Designing a minibinder against a Sporomusaceae phosphoribosyltransferase

The target is a phosphoribosyltransferase from Sporomusaceae.

Target sequence: MFDDRTHAGKLLAEKLATLALKSPYILAVPRGGLAVAAPIAAKLQANMAVLIAKKIGHPLNPEVAIGAIMPDGSLIHDNQYVSGIGVKQDSFDQLTAKAREIFDQRVKAYEALIVKIHEVRGQDIIIVDDGIATGYTIRAAVKWLQKWNPASIIVAVPVAPNDVTRKLREAQVRVVCMDERDVFQAVGSYYKNFEQMTDAEALEYHRFAPNAIVRL

Starting binder sequence: HLTLGEQVDRFQADARVAVVELRALRAAGLTPATRARMRELKAELKAKHSPKFDFFLDVLFARFTSDSSSSD

Predicted complex (target, then binder):
Amino acid sequence: MFDDRTHAGKLLAEKLATLALKSPYILAVPRGGLAVAAPIAAKLQANMAVLIAKKIGHPLNPEVAIGAIMPDGSLIHDNQYVSGIGVKQDSFDQLTAKAREIFDQRVKAYEALIVKIHEVRGQDIIIVDDGIATGYTIRAAVKWLQKWNPASIIVAVPVAPNDVTRKLREAQVRVVCMDERDVFQAVGSYYKNFEQMTDAEALEYHRFAPNAIVRL
Amino acid sequence: HLTLGEQVDRFQADARVAVVELRALRAAGLTPATRARMRELKAELKAKHSPKFDFFLDVLFARFTSDSSSSD
């Protein structure tokens, strides 16, 4: 049980520090991932950017992913899978358009903090979130990042299901996780305090980065 | 009641003032007296600001109290 996202981030920061990463670069998944990432950025003296991707859910069961919009705006989906579960192309196009509107709003909220592809090359990328439930979006983002030649990819989360962490490790991603669960509940159930936050509140955590303070 | 943004603004302002003194203390040398003042200054900031900033203060002050950075 974590007290809050900051407490979880401090625990992750100590564990990540033991890896002696040569060129750490943090990609925080908003909103809660920014609060987890702030102590990590401070401990590693690492720069932090924001990673935005948007899952496209099945119309009758939104928890089932049928595609995702990647940080560069590109769409990932499997036409055979989408067709095989009964989602027609017109319905998929409408769901994609709705997801793209949400994606565009999130991109606008974070603007200059959105990861730039040229910043990824040669870095030890640390993707940070407050937990993983299904992992579809993170696994899709990992595949997208791998195209841009990072030195390594690390997924750092306080809590995740064992099957998701296994799939990530099979994709040659290092996983740093404080609590890998066989029986997984909702992410918030592992926190004493799991407050909803606005994008404006989440953005304040970027201001905790060591360089923002030390430019004093 | 302060918003998170207001809490961060106040913390950053005080941290910037503290860094000026930390630089002067470091330049004077890492003696028991300057180390004691650095600890006192950190405690003053922790007492004045939310506990959410404690870790960031620990990391900030370690940059001025540590000799290990020269062993890189």

All structures and outcomes here come from computation, and none from measurement.

Step 1: what does F56A, in the binder's third helix, do to the starting design?

Prediction: binding is expected to be far weaker. The binder's Phe56 rests against the target's Ala38, Pro39, Ala42 and Phe208. With alanine there, the binder cannot be placed reliably, which suggests that the starting design depends on the ring to cover this nonpolar patch.

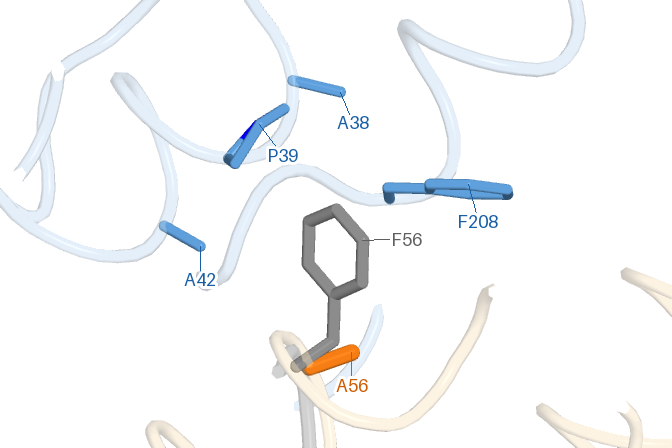
F56A overlaid on the earlier pose, with the old side chain gray, the new one orange, and target residues Ala38, Pro39, Ala42 and Phe208 blue. In every panel, a dashed line is a polar contact in that particular model; only those that persist from model to model count as bonds in the text.

Step 2: how does the neighboring edit F55L fare?

Prediction: this variant underperforms badly in silico. The binder's Phe55 lies against the target's Lys10 and Pro39, and with leucine the pose becomes uncertain. Leucine is still hydrophobic, so the size or flat face of the ring probably matters.

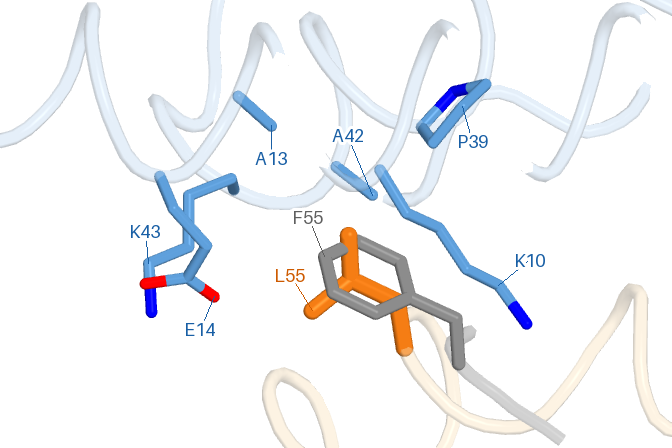
F55L among target residues including Lys10, Ala13, Pro39 and Ala42.

Step 3: what about a larger ring, with F55W?

Prediction: modelled affinity falls, though less than with leucine. Tryptophan offers the target's Lys10 and Pro39 an aromatic surface too, yet no dependable pose emerges. Its bulkier double ring may be an imperfect substitute for phenylalanine.

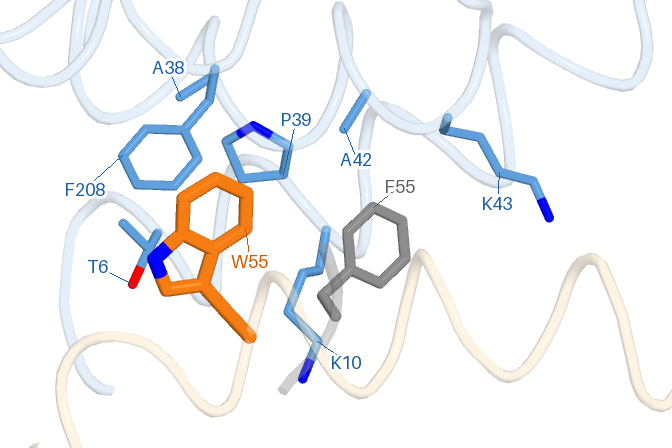
F55W with nearby target residues including Thr6, Lys10, Pro39 and Phe208.

Step 4: what happens with a positive charge here, F55R?

Prediction: computed binding is much weaker. The complex is no longer well defined. A likely reason is that arginine gives up the ring's contact with the target's Pro39 while bringing a like charge toward its Lys10.

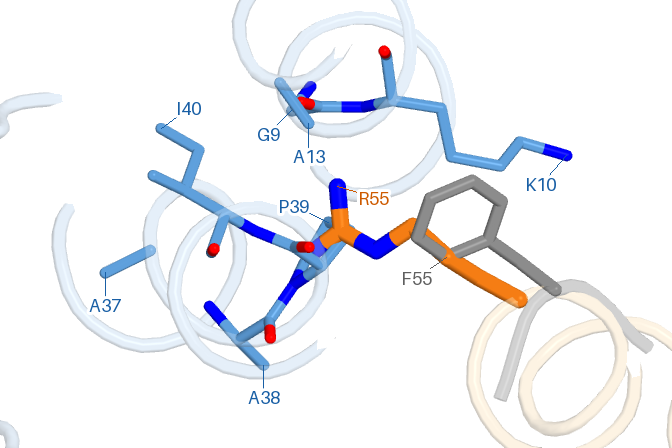
F55R overlaid on the earlier pose, near target residues Lys10, Ala13, Ala38 and Pro39.

Step 5: how does the binder respond to F56D?

Prediction: expected affinity falls steeply. A short, charged side chain replaces the ring that met the target's Ala38, Pro39, Ala42 and Phe208, and the binder's placement becomes unclear. Burying aspartate there would presumably strip away its water without supplying a polar partner.

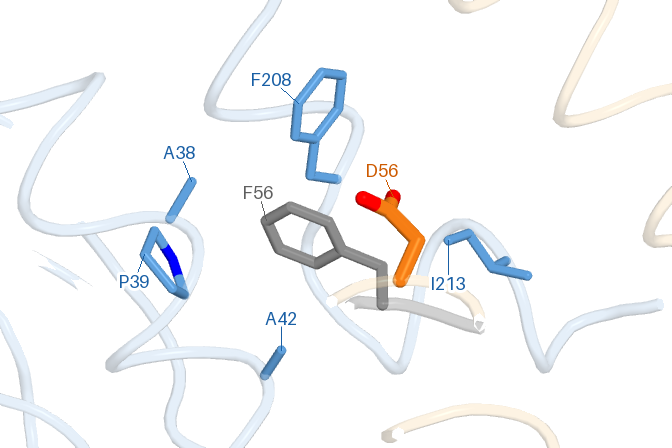
F56D overlaid on the earlier pose, with target residues Ala38, Pro39, Ala42, Phe208 and Ile213.

Step 6: what does L4E do in the binder's first helix?

Prediction: it underperforms by a wide margin in silico. The binder's Leu4 nestles against the target's Glu201, Glu204 and Tyr205. Glutamate yields no trustworthy pose, plausibly because it puts a negative charge beside acidic neighbors.

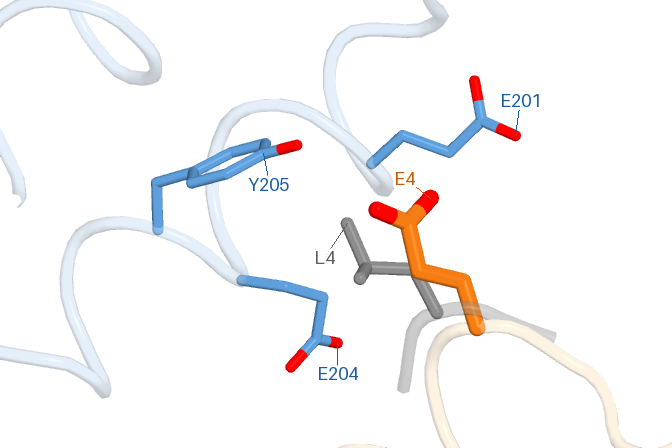
L4E overlaid on the earlier pose, beside target residues Glu201, Glu204 and Tyr205.

Step 7: what comes of adding a hydroxyl in the third helix, with F53Y?

Prediction: modelled binding is far weaker. The binder's Phe53 touches the target's Phe208. Tyrosine keeps the ring, but the pose is unresolved, so perhaps the hydroxyl lacks room or a hydrogen-bonding partner.

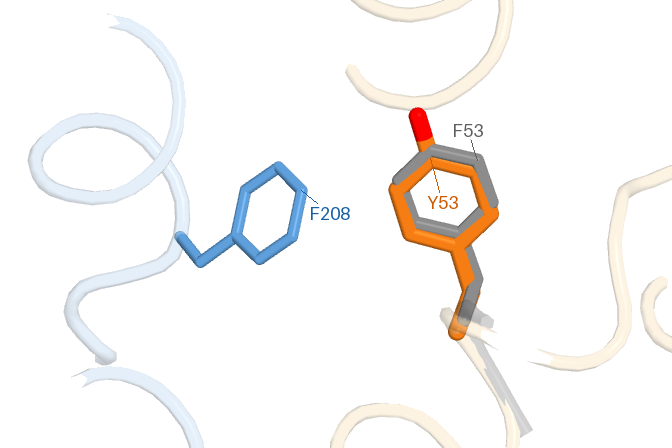
F53Y overlaid on the earlier pose, next to the target's Phe208.

Step 8: and a different ring at that position, F53H?

Prediction: computed affinity falls sharply. Histidine is smaller and more polar than the ring that met the target's Phe208, and it too leaves the pose in doubt. Both results suggest that binder position 53 prefers a wholly nonpolar ring. The starting sequence remains the best design so far.

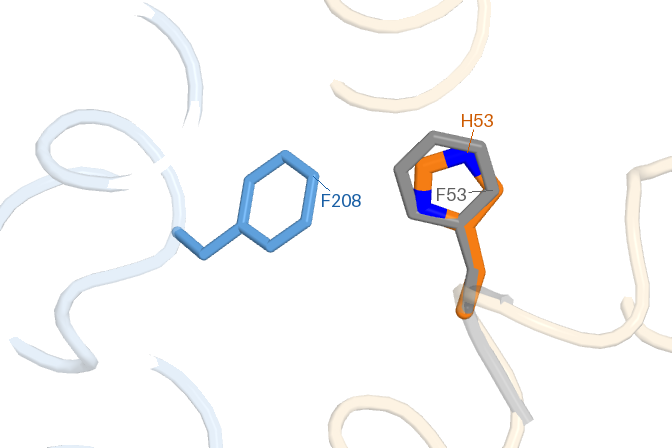
F53H overlaid on the earlier pose, with the target's Phe208.

Step 9: what does one extra carbon do, with V8I in the first helix?

Prediction: modelled affinity rises, and V8I is carried forward. The binder's Val8 touched the target's Arg207 and Phe208, and isoleucine keeps both while reaching Glu204. The pose also shifts, bringing binder Phe11 against target Phe208, binder Phe55 against target Ala13, and binder Val59 against target Lys43. The benefit may come from this reseating as well as from fuller local packing.

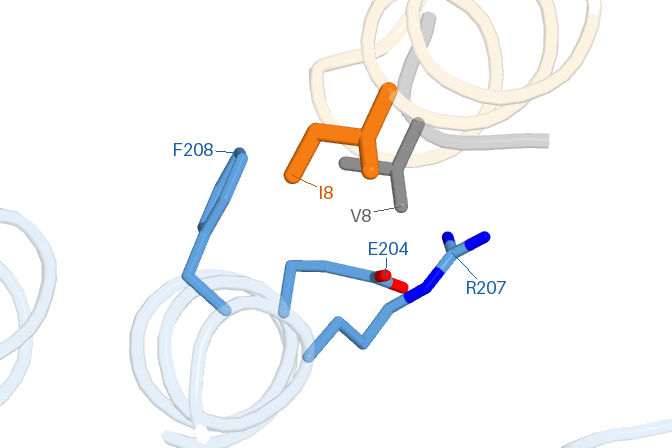
V8I with target residues Glu204, Arg207 and Phe208.

Step 10: how does L4D fare with Ile8 in place?

Prediction: binding is expected to be much weaker than in the best design so far. The binder's Leu4 now leans on the target's Glu204 and Tyr205, and with aspartate no clear arrangement is found. As with glutamate, lost nonpolar contact and charge repulsion are the likely costs.

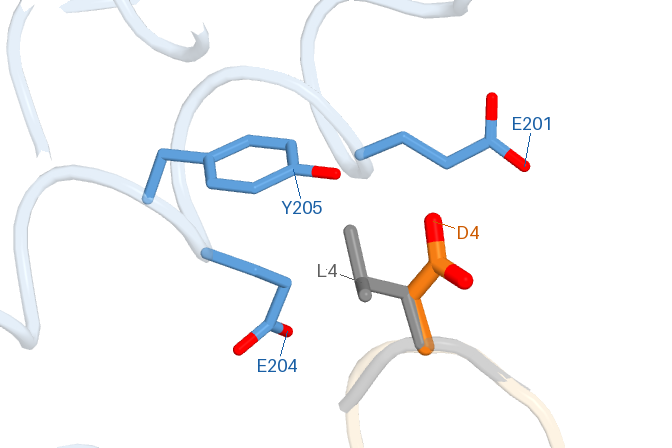
L4D overlaid on the earlier pose, near target residues Glu201, Glu204 and Tyr205.

Step 11: what happens when Q12F swaps an amide for a ring in the first helix?

Prediction: the variant outperforms the best design so far in silico, so Q12F joins V8I. The binder's Gln12 made hydrogen bonds to the target's Arg207, including its backbone. Phenylalanine gives these up and lies against Arg207 and Phe208. Burying a ring may be worth more here than hydrogen bonds that water can also supply.

Elsewhere, the binder's Lys52 gains a backbone hydrogen bond to target Thr6 and a salt bridge with target Glu195, and binder Val19 meets target Leu216. Binder Phe55 leaves the target's Ala13 and Lys43, and binder Phe56 leaves target Ala38.

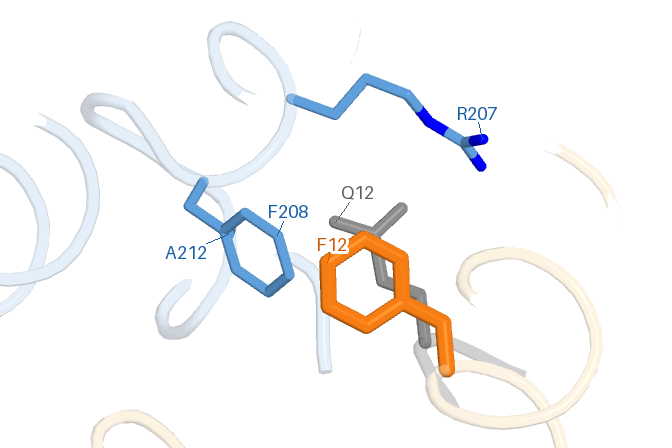
Q12F with target residues Arg207, Phe208 and Ala212.

Step 12: what does lengthening an acid in the first helix do, with D9E?

Prediction: computed affinity falls a long way. Both aspartate and glutamate form a salt bridge with the target's Arg207, so that pairing alone does not explain it. However, the binder's Gly5 loses its backbone hydrogen bond to Arg207, and the binder's Arg16 ends up near that same positive residue. The longer acid may preserve the bridge at the expense of the geometry around it.

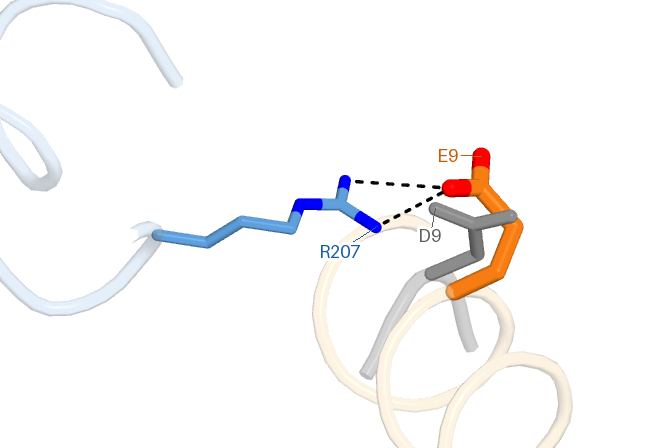
D9E beside the target's Arg207.

Step 13: how does F12L compare?

Prediction: it underperforms heavily in silico. Leucine only grazes the target's Arg207 and Phe208, where the ring sat snugly. Binder Phe56 trades target Ile213 for Ala42, and the links from binder Gly5 to target Arg207 and from binder Lys52 to target Glu195 disappear. Position 12 seems to need reach as well as hydrophobicity.

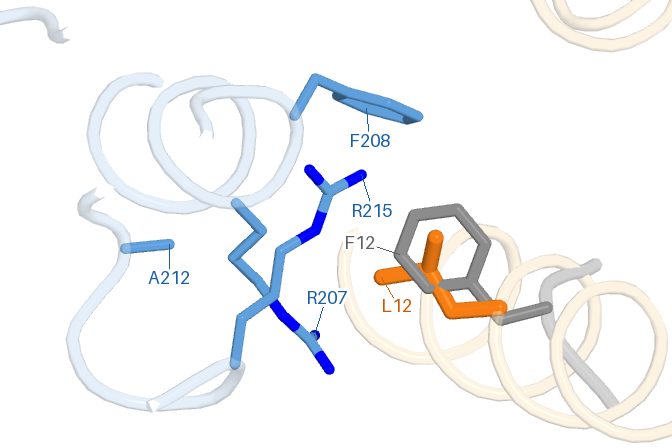
F12L with target residues Arg207, Phe208, Ala212 and Arg215.

Step 14: what does F56A do in a binder carrying Ile8 and Phe12?

Prediction: modelled binding is stronger, and F56A is kept. By now the binder's Phe56 contacts the target's Phe208, Ala212, Ile213 and Leu216, and alanine retains Phe208 and Ile213. Binder Phe12 picks up the target's Ile213 and Leu216, and binder Leu60 also reaches Ile213. In exchange, binder Phe11, Lys52 and Arg63 lose their respective contacts with target Phe208, Glu195 and Ile213.

This same edit is very costly in step 1, where the ring has largely different neighbors. A reasonable reading is that Phe12 can now take over surface that Phe56 vacates, as the original glutamine could not.

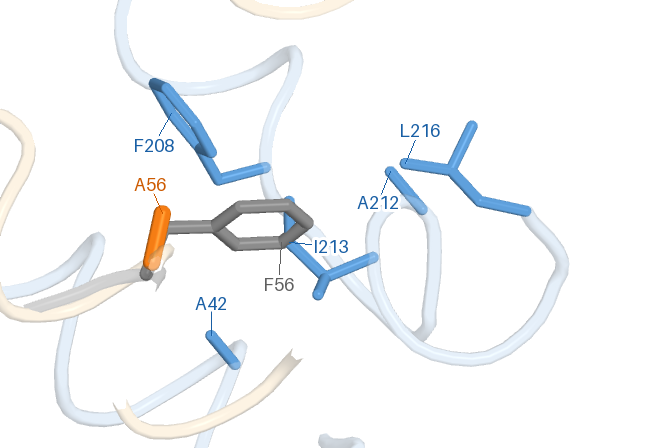
F56A with target residues Ala42, Phe208, Ala212, Ile213 and Leu216.

Step 15: what is the effect of an acid in the third helix, F55D?

Prediction: expected affinity falls drastically. In the best design so far, Phe55 is surrounded by the target's Thr6, Lys10, Ala38, Pro39, Ala42 and Phe208. Aspartate leaves the binder without a convincing pose. It could in principle pair with Lys10, but apparently that cannot replace a ring in this largely nonpolar pocket.

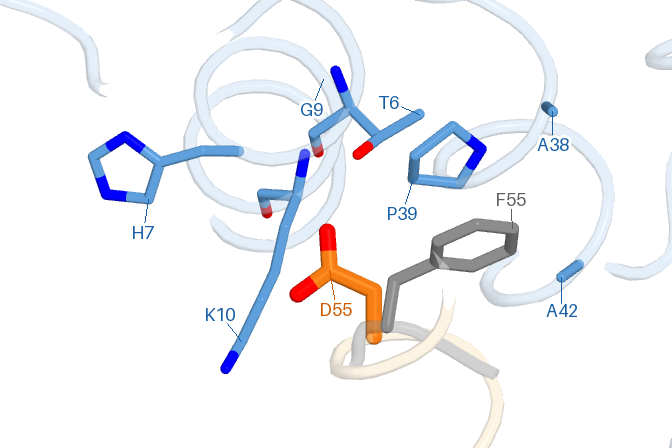
F55D overlaid on the earlier pose, among target residues including Thr6, Lys10, Ala38, Pro39 and Ala42.

Step 16: how about an acid in the first helix, F12E?

Prediction: computed binding is far weaker. The binder's Phe12 now spans the target's Phe208, Ala212, Ile213 and Leu216, and with glutamate the placement is unreliable. These hydrophobic side chains probably offer a charge little compensation for leaving water.

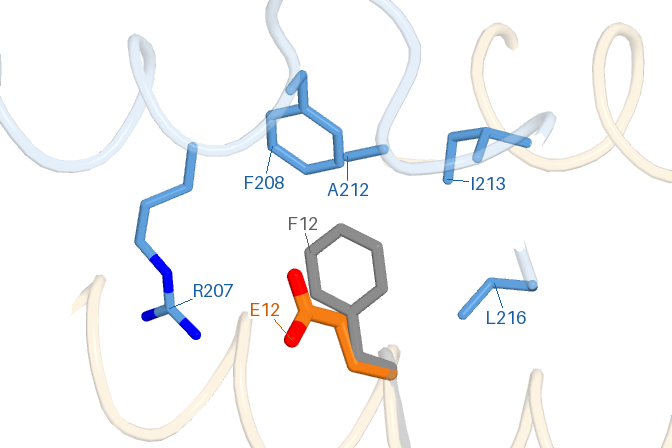
F12E overlaid on the earlier pose, with target residues Arg207, Phe208, Ala212, Ile213 and Leu216.

Step 17: what if F12Q restores the original residue?

Prediction: the reversion greatly underperforms in silico. Without the ring across the target's Phe208, Ala212, Ile213 and Leu216, the pose is too uncertain to say whether the old hydrogen bonds return. With alanine at binder position 56, neither position has a large side chain to cover this patch, which may explain the drop.

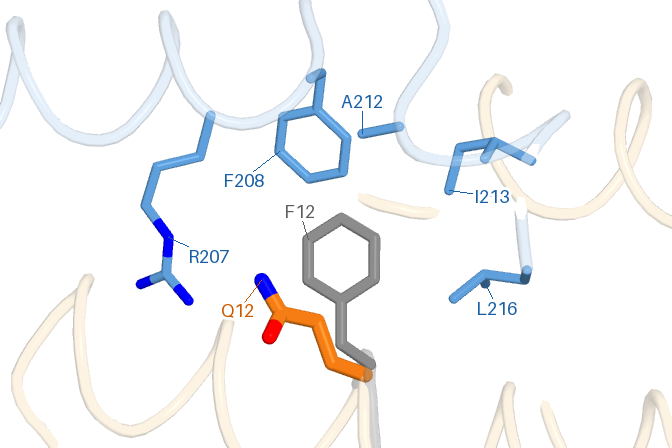
F12Q overlaid on the earlier pose, near target residues Arg207, Phe208, Ala212, Ile213 and Leu216.

Step 18: what does R16W do, one turn farther along the first helix?

Prediction: modelled affinity falls sharply. The binder's Arg16 rests on the target's Leu216, and tryptophan does the same, so the contacts do not explain the loss.

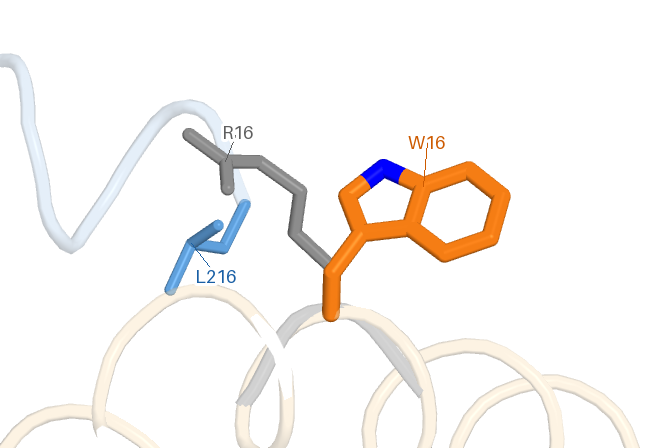
R16W beside the target's Leu216.

The best design overall comes from step 14 and carries V8I, Q12F and F56A. Its predicted binding is far stronger than that of the starting design, and its interface is modelled with confidence.

Final binder sequence: HLTLGEQIDRFFADARVAVVELRALRAAGLTPATRARMRELKAELKAKHSPKFDFALDVLFARFTSDSSSSD

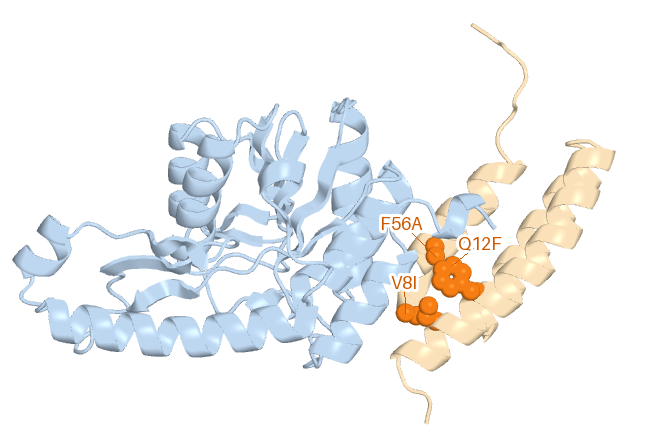
The whole final complex, with the target pale blue, the binder pale orange and the side chains that differ from the start shown as orange spheres.

The predictions favor a binder whose first and third helices surround the target's Phe208 with nonpolar side chains. That means isoleucine at binder position 8 and phenylalanine at 12, 53 and 55. Phe12 extends across the target's Ala212, Ile213 and Leu216, while Phe55 fills the pocket around the target's Lys10 and Pro39. Alanine is favored at binder position 56 once Ile8 and Phe12 are present, although the starting design needs its ring there.

Around that core, the predictions favor binder Leu4 against the target's Glu201, Glu204 and Tyr205, the short acid Asp9 paired with target Arg207, and Arg16 beside target Leu216. The final model also has a salt bridge from binder Asp58 to target Lys10, and hydrogen bonds from binder Arg23 and Arg63 to the backbone of the target's C-terminal end, though no step tests those positions.

They argue against acids at binder positions 4, 12, 55 and 56, and against arginine at 55, glutamine at 12 or tryptophan at 16. Even seemingly mild edits lower predicted affinity, including leucine at 12 or 55, tryptophan at 55, a more polar ring at 53 and a longer acid at 9.